Researcher: How does an antibody grip a surface where greasy and aromatic side chains lie beside an acidic stretch, when burying the former pays but stripping water from the latter costs? The target is a helix-turn-helix transcriptional regulator from Actinomycetes, and the binder is an Fv, numbered sequentially along each chain.

Target: MSRLLAMIDEYRDAHGQPSDASIARAIGIAPQTLNSWRKRGMRKLPNQETLRELARFLKRSEADVLYAAGVDTGYIIETEADPAADAAEAG

Starting Fv: VH: QVQLQQSGPDVVRPGVSVKISCKGSGYNFTKYDLHWVKQSHAKSLEWIGVIDPSKGETKYNQKFKGKAAITVDKSSSTAYLELARLTSEDSAIYYCASSYNRGVLYYWGQGTSVTVSS VL: DIVLTQSPATLSVTPGDSVSLSCRASQTVDLTLHWYQQKSHESPRLLIKYALILQSGIPSRFSGSGSGTDFTLSINSVETEDFGMYFCQQSENNPLTFGAGTKLELK

The two are predicted to dock like this:
């Protein structure tokens, strides 16, 4: 599951299940865009304005949203928190 | 524990070459790009270049082409920086640094001081 | 080459002060701007990656902001261990480039 979509779903669960269409409108994206994220995943990091609006809407820091979206899209390649774990695996 | 262990300080005469080593341990050496960075006067940092240890591919700052050569020995998990025809302008601390992606320099060696003395 | 201009060159502060360090890029680097700390006689240490993200193990009093060309490193309530040099570095384009640094020193 997408890290960013999980943050959105957590918000929905805590706020009376607002529709994806209403969320998309609130953060300034087309409903089709959010629908595409759910069906096909995010292929590209959203622009900075969208990330900022997501952070504001979800009441999360911009860094948290950037990290989530970055990992989902491969902009940030998440390894284990320590490169040493990769070395143990290679050995 | 990730470690980049560099060779010791060099004091050399003008006109000779020096070869600095950087041995990586505690991580998968070939998964990370290895960069070299020059620090003059403990202030100004200049990127020299990078090597992809798995492929041996290098990229250089144009300023250091003809001055610097970066190589790697995968079997010993060691990268090298060779500096040619040294002058006093080459006196500096040289760092190796590892990058997972996008040029973020996650881990740095302890630095190697090169002093060019007449 | 992308030029990174850091200001001020020196900040003299008392522990407990909150400070902001500026880095301006000569052209957009999006979010590929990173911050490093270098204490006296040590190698640089990564503090903030991708303008905003605190590196693991770095105290939460450090934070980053900005995008494009204007970036800020903030330190909330400076501690004595924070004195030293701070460098920004961009990785949007080769060659990778660094700012000239800001020295944080005891007033």
């Amino acid at each position: 599951m997408s890290r960013l979509l999980a943050m959105i779903d957590e918000y929905r669960d805590a706020h009376g299940q607002p529709s994806d269409a209403s969320i998309a409108r609130a953060i300034g994206i087309a409903p089709q865009t959010l629908n595409s994220w759910r069906k096909r995943g995010m292929r590209k990091l959203p622009n900075q304005e969208t990330l900022r609006e997501l952070a504001r809407f979800l009441k999360r820091s911009e860094a948290d949203v950037l990290y989530a979206a970055g990992v989902d899209t491969g902009y940030i390649i998440e390894t284990e928190a320590d490169p040493a774990a990769d070395a143990a695996e290679a050995g | 524990q990730v470690q980049l262990q560099q060779s010791g300080p060099d004091v050399v005469r003008p006109g000779v070459s020096v070869k600095i080593s950087c041995k990586g341990s505690g991580y998968n050496f070939t998964k990370y790009d290895l960069h070299w960075v020059k620090q003059s006067h403990a202030k100004s940092l200049e990127w020299i270049g990078v090597i992809d240890p798995s492929k041996g591919e290098t990229k250089y700052n144009q300023k250091f082409k003809g001055k610097a050569a970066i190589t790697v020995d995968k079997s010993s998990s060691t990268a090298y920086l060779e500096l040619a025809r040294l002058t006093s302008e080459d006196s500096a601390i040289y760092y190796c640094a590892s990058s997972y992606n996008r040029g973020v320099l996650y881990y740095w060696g302890q630095g190697t001081s090169v002093t060019v003395s007449s | 080459d992308i030029v990174l201009t850091q200001s001020p060159a020196t900040l003299s502060v008392t522990p407990g002060d909150s400070v902001s360090l500026s880095c301006r890029a000569s052209q957009t680097v999006d979010l590929t701007l990173h911050w490093y700390q270098q204490k006296s006689h040590e190698s640089p240490r990564l503090l903030i990656k991708y303008a905003l993200i605190l590196q693991s193990g770095i105290p939460s009093r450090f934070s980053g902001s900005g995008s494009g060309t204007d970036f800020t490193l903030s330190i909330n309530s400076v501690e004595t261990e924070d004195f030293g040099m701070y460098f920004c570095q961009q990785s949007e384009n080769n060659p990778l480039t660094f700012g000239a640094g800001t020295k944080l020193e005891l007033k």

Modeller: Every structure here, and every verdict on whether binding rises, falls or holds, is computed rather than measured. Binder residues carry VH or VL, and unprefixed residues are the target's.

Researcher: Take VL L31D with VL Y50N. The CDR-L1 leucine rests on Q48 and L66, and the CDR-L2 tyrosine on Y75 and I76. Does this mutant bind more or less avidly?

Modeller: Much less avidly, the predictions say. No reliable binding arrangement emerges. Small polar side chains probably cover this largely hydrophobic patch poorly, and aspartate is costly to bury.

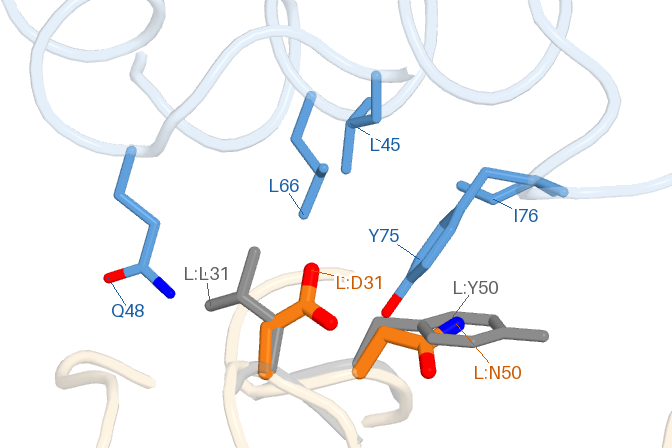
VL L31D and VL Y50N on the earlier pose near Q48, L66, Y75 and I76, with old side chains gray, new ones orange and target residues blue. The close-ups each come from a single predicted structure, whose polar contacts are dashed; the text goes by what most predictions agree on, which may be fewer bonds.

Researcher: VH Y100, in CDR-H3, lies against I77 and T79. How does VH Y100T with VL Y50K affect the thermodynamic favourability of binding?

Modeller: It is predicted to go down. The complex is too uncertain to read contacts from, but losing an aromatic ring on each chain plausibly costs packing.

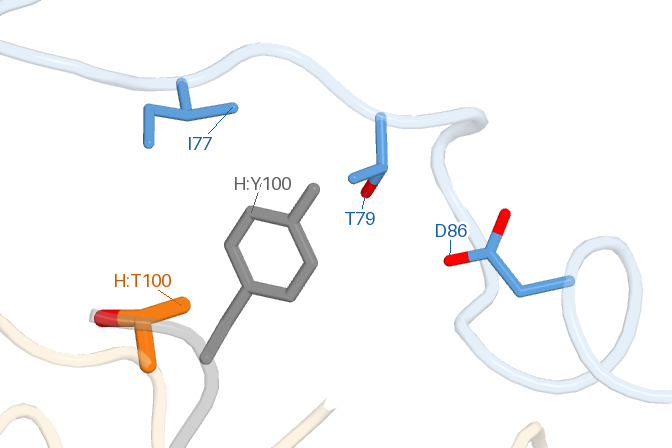
VH Y100T on the earlier pose, near I77 and T79.

Researcher: Tighter or looser if those same tyrosines become VH Y100R and VL Y50N?

Modeller: Looser, as modelled, with no dependable placement. Arginine might suit the nearby acids, but any benefit fails to show alongside another loss of the VL Y50 ring.

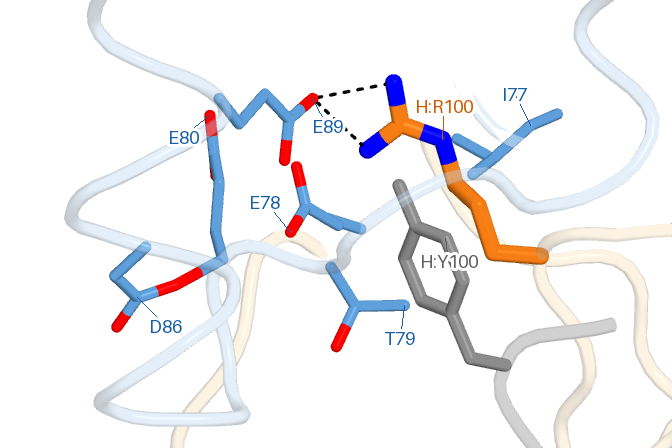
VH Y100R near I77, T79 and E80.

Researcher: VL L52, in CDR-L2, sits on the helix bearing E62, A63 and L66. Would VL L52K with VH Y100N be an upgrade?

Modeller: No, a predicted downgrade, and the docking is unclear. Lysine could in principle pair with E62, but may sacrifice leucine's fit against A63 and L66. The VH substitution could equally be responsible.

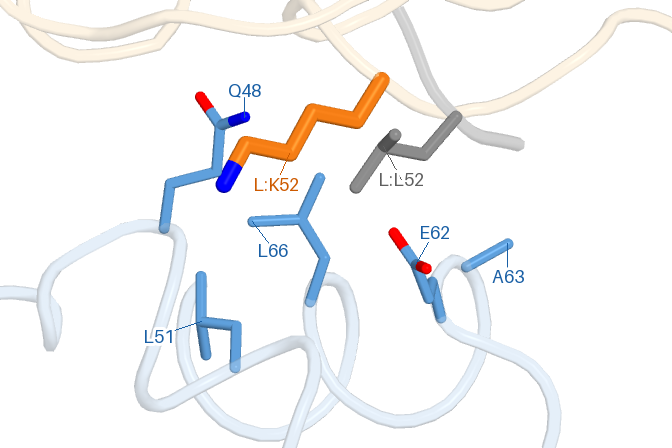
VL L52K near E62, A63 and L66.

Researcher: Next door, VL I53 touches L66 and Y67. Is VL I53V with VH Y100L favourable or unfavourable?

Modeller: Unfavourable, by computation, with no trustworthy geometry. Both replacements are hydrophobic but smaller, so greasiness without the same reach may be insufficient.

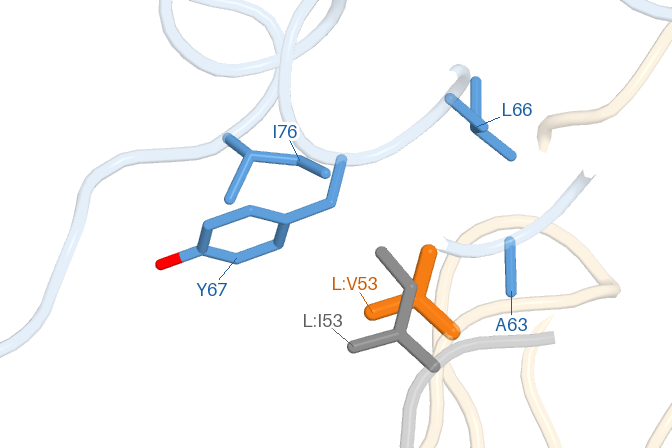
VL I53V near L66 and Y67.

Researcher: VL D30 only grazes Q48, and VL E92, in CDR-L3, has no lasting contact. More or less avid after VL D30E and VL E92F?

Modeller: More avid, the model suggests, and this becomes the current lead. Neither new side chain holds the target steadily, so local contacts don't explain it. Elsewhere, VH Y100 now meets E80. Shedding a negative charge may help against an acidic partner, but that is conjecture.

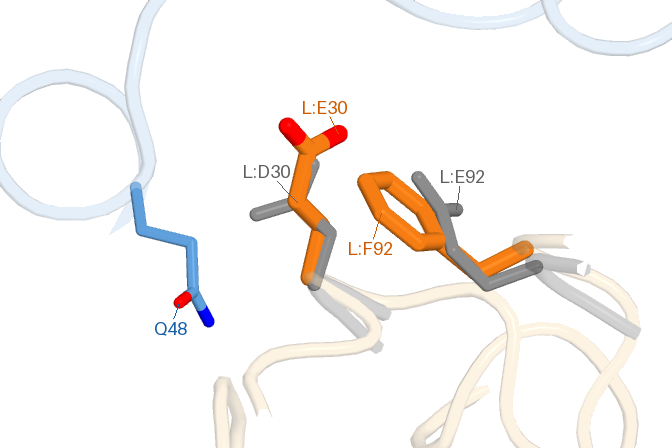
VL D30E and VL E92F, with Q48.

Researcher: In this lead, VH K31 of CDR-H1 forms a salt bridge with E89, while VH Y100 lies along E80 to P83 and hydrogen-bonds to the D82 backbone. What do VH K31R and VH Y100N do to favourability?

Modeller: The computed favourability drops sharply, and no convincing complex remains. Arginine preserves the charge, so I suspect the loss of tyrosine's broad surface, though the pair can't be separated.

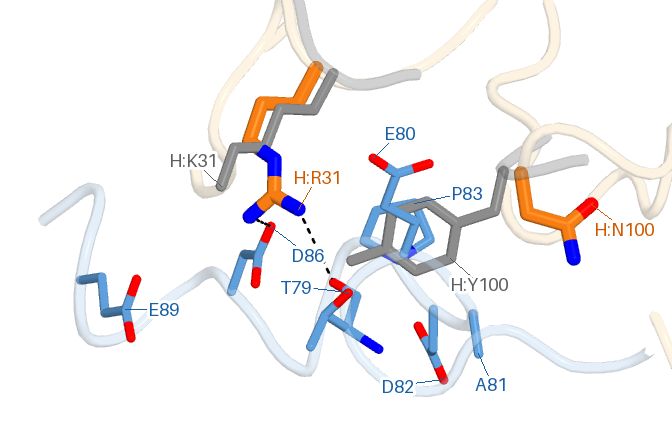
VH K31R and VH Y100N near E80, D82, P83 and E89.

Researcher: VH N101 in CDR-H3 contacts I77, and VL I53 covers A63, L66 and Y67. Tighter or looser with VH N101H and VL I53P?

Modeller: Far looser, in prediction, with the placement unresolved. Proline may distort CDR-L2 and surrender its hydrophobic contact, while histidine may crowd I77.

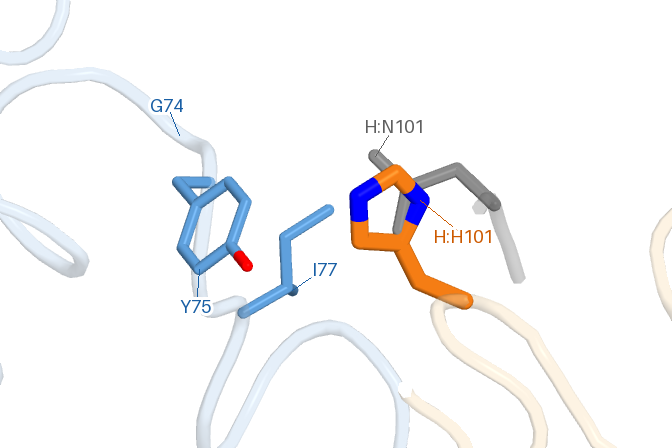
VH N101H near G74, Y75 and I77.

Researcher: In the first CDR loops, VH Y27 leans on P83 and VL T32 brushes Y75. Suppose we swap in VH Y27S and VL T32N. An upgrade?

Modeller: No, the model makes it a downgrade. The asparagine gains a hydrogen bond to Y75, but the serine has no stable contact, the antibody shifts, and VH Y100 leaves E80. The new bond apparently doesn't repay the lost packing.

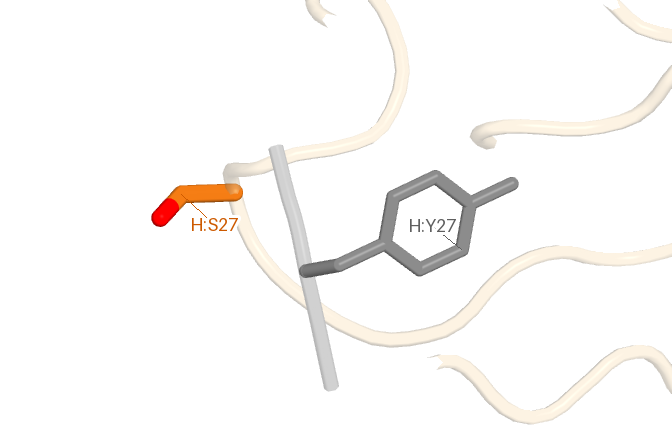
VH Y27S, with the old binder laid onto the new pose and no target residue close enough to draw.

Researcher: State whether VH K31G with VL L52F is favourable, given the lysine's bridge to E89 and the leucine's seat on E62, A63 and L66.

Modeller: Strongly unfavourable, as predicted, without a credible docking. Glycine cannot make the salt bridge, and phenylalanine may be too bulky against that helix.

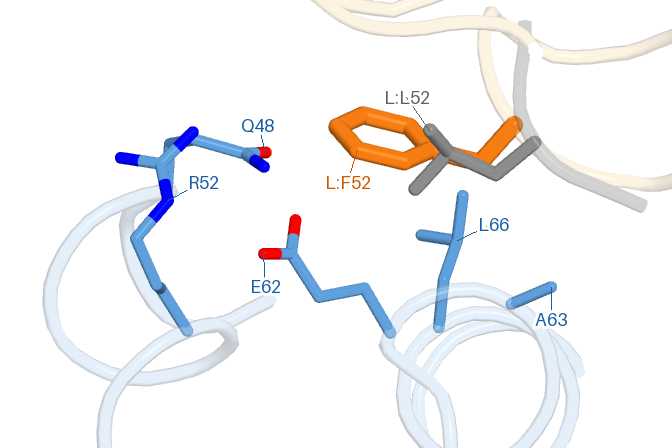
VL L52F near E62, A63 and L66.

Researcher: VH R102, in CDR-H3, rests on Y75 and hydrogen-bonds to its backbone. VL L31 still touches Q48 and L66. Is binding more or less avid after VH R102V and VL L31I?

Modeller: Much less avid, it seems from the model, which finds no settled arrangement. Valine's side chain cannot donate that hydrogen bond, and isoleucine's branching near the backbone may fit less well.

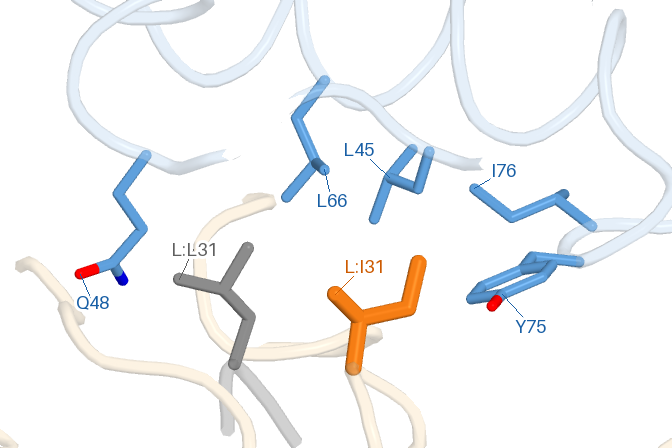
VL L31I near Q48, L66 and Y75.

Researcher: VH G26 in CDR-H1 skims P83 and A87, and VH Y106 in CDR-H3 contacts A81. How does favourability respond to VH G26F and VH Y106F?

Modeller: It is essentially unaffected in the calculation, so the lead stays. The new rings only brush A87 and P83 respectively, and VL S67 loses its hydrogen bond to Q48. Neither ring seems to find much surface to bury.

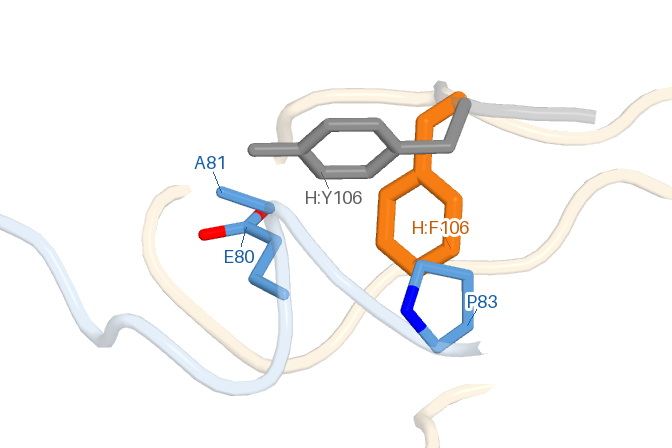
VH Y106F near E80, A81 and P83.

Researcher: Now VH Y100K and VL L31F, replacing the tyrosine along E80 to P83 and the leucine on Q48 and L66. Tighter or looser?

Modeller: Tighter, by prediction, and both join the current lead. The phenylalanine reaches L45, Q48, L51, L66 and Y75, and its backbone hydrogen-bonds to Y75. VL E30 also gains a hydrogen bond to Y75, and VL T32 settles against that residue. The lysine lies on I77 and T79. Fuller filling of a hydrophobic pocket is an attractive explanation, although lysine's long chain and charge may contribute.

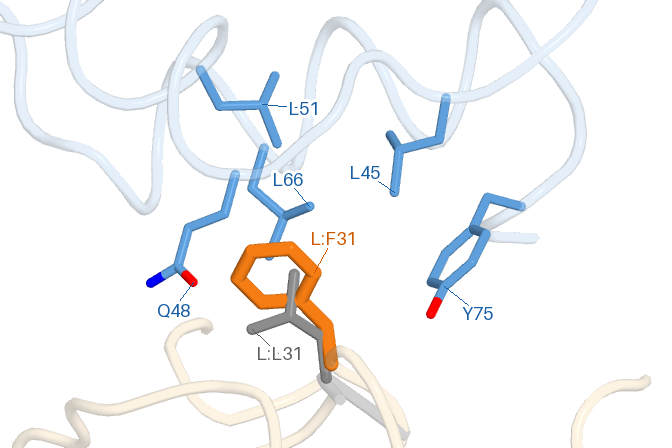
VL L31F among L45, Q48, L51, L66 and Y75.

Researcher: With VL F31 in that pocket and VL Y50 on Y75 and I76, would VL F31L plus VL Y50G be an upgrade?

Modeller: No, a large predicted downgrade, leaving the complex ill-defined. Leucine was tolerated in the starting design, which casts suspicion on glycine, but both substitutions remove a ring from beside Y75.

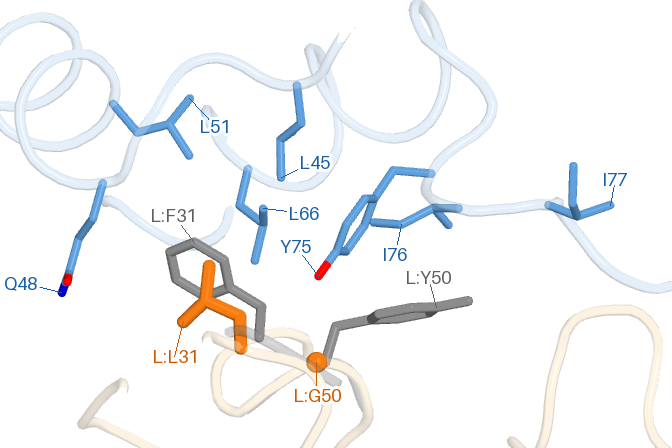
VL F31L and VL Y50G on the earlier pose, near L51, L66, Y75 and I76.

Researcher: VH Y27 now only grazes E80, while VH R102 still holds Y75 and its backbone. Are VH Y27H and VH R102K favourable or unfavourable?

Modeller: Favourable, as computed, giving a new current lead. The lysine hydrogen-bonds to the G74 backbone and lies against I77, while the histidine lightly touches P83 and A87. VH V2 meets P83, VH N28 meets D86, and VH G26 makes a backbone-to-backbone hydrogen bond with A84. VH N101 loses its packing on I77, as does VL S67 on Q48. Keeping a charged donor while seating CDR-H1 on that helix may explain the gain.

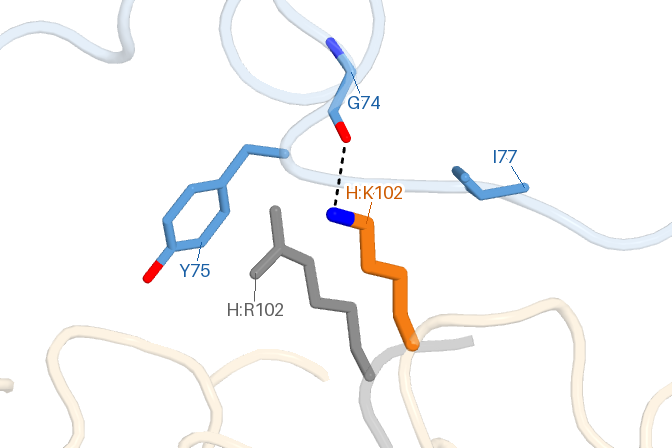
VH R102K near G74, Y75 and I77.

Researcher: Take that lightly touching histidine and the lysine on G74 and I77. More or less avid after VH H27L and VH K102L?

Modeller: Far less avid, according to the model. Neither leucine keeps a contact, the antibody moves, and the new VH V2, G26 and N28 interactions vanish. As with valine, VH position 102 probably misses its hydrogen-bond donor.

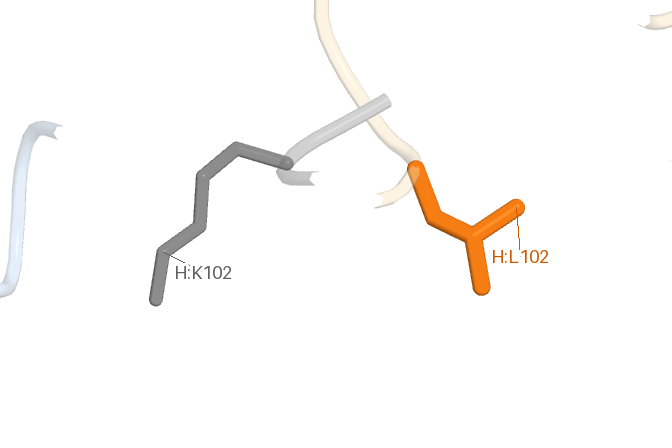
VH K102L, with the old binder laid onto the new pose and no target residue near enough to show.

Researcher: What happens to favourability with VL F31I and VL L52Q, replacing the ring in the pocket and the leucine on E62, A63 and L66?

Modeller: It falls steeply in the prediction. The isoleucine keeps most pocket contacts but loses L51 and the backbone bond to Y75. The glutamine retains leucine's partners and adds a hydrogen bond to the A63 backbone, yet VH V2, G26 and N28 lose contacts with the distant helix. An underfilled pocket and a partly buried amide are plausible causes.

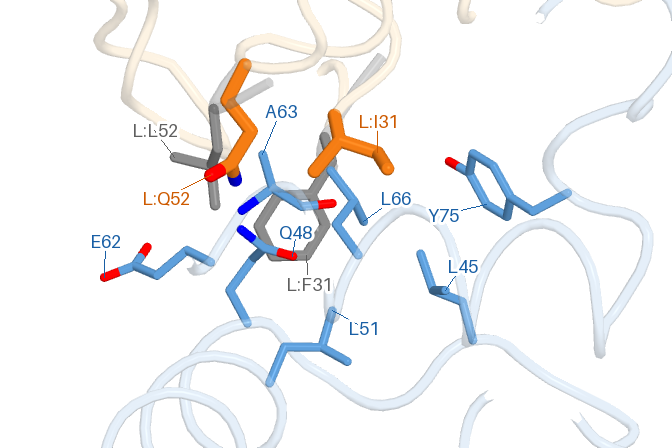
VL F31I and VL L52Q near L51, A63, L66 and Y75.

Researcher: Which design comes out best overall?

Modeller: The current lead, carrying VH Y27H, Y100K and R102K with VL D30E, L31F and E92F. Its predicted binding is far better than the starting design's, and its interface is modelled with confidence.

Final Fv: VH: QVQLQQSGPDVVRPGVSVKISCKGSGHNFTKYDLHWVKQSHAKSLEWIGVIDPSKGETKYNQKFKGKAAITVDKSSSTAYLELARLTSEDSAIYYCASSKNKGVLYYWGQGTSVTVSS VL: DIVLTQSPATLSVTPGDSVSLSCRASQTVEFTLHWYQQKSHESPRLLIKYALILQSGIPSRFSGSGSGTDFTLSINSVETEDFGMYFCQQSFNNPLTFGAGTKLELK

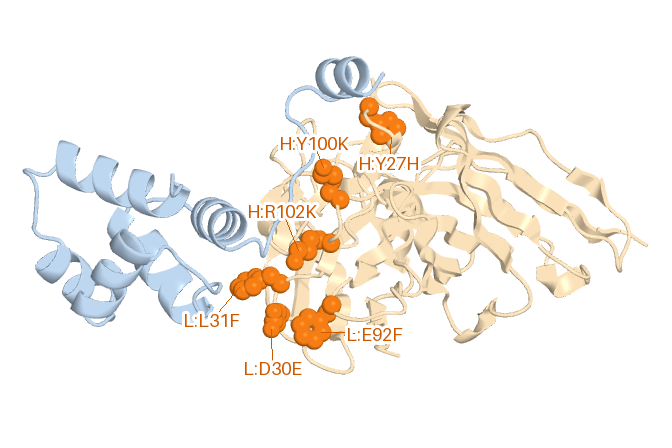
The final complex, with the target pale blue, the binder pale orange and side chains that differ from the start as orange spheres.

Researcher: So what does this target want from a binder?

Modeller: The predictions favour a hydrophobic VL core: phenylalanine at 31 in the pocket of L45, L51, L66 and Y75, tyrosine at 50 against Y75 and I76, and leucine at 52 and isoleucine at 53 on the helix around L66.

Around it, they favour long, positively charged side chains and hydrogen-bond donors. In the final model, VH K102 bonds to the G74 backbone, VH Y106 to E78 and the I77 backbone, and VH Y32 to the E80 backbone. Salt bridges join VH K100 to E80, VH K31 to D86 and VL K49 to E78.

They argue against shrinking the VL core or making it polar, proline at VL 53, and aliphatic residues at VH 102. An extra hydrogen bond does not guarantee a gain. Because every mutant pairs substitutions, these preferences are inferences, and no single substitution can claim the credit.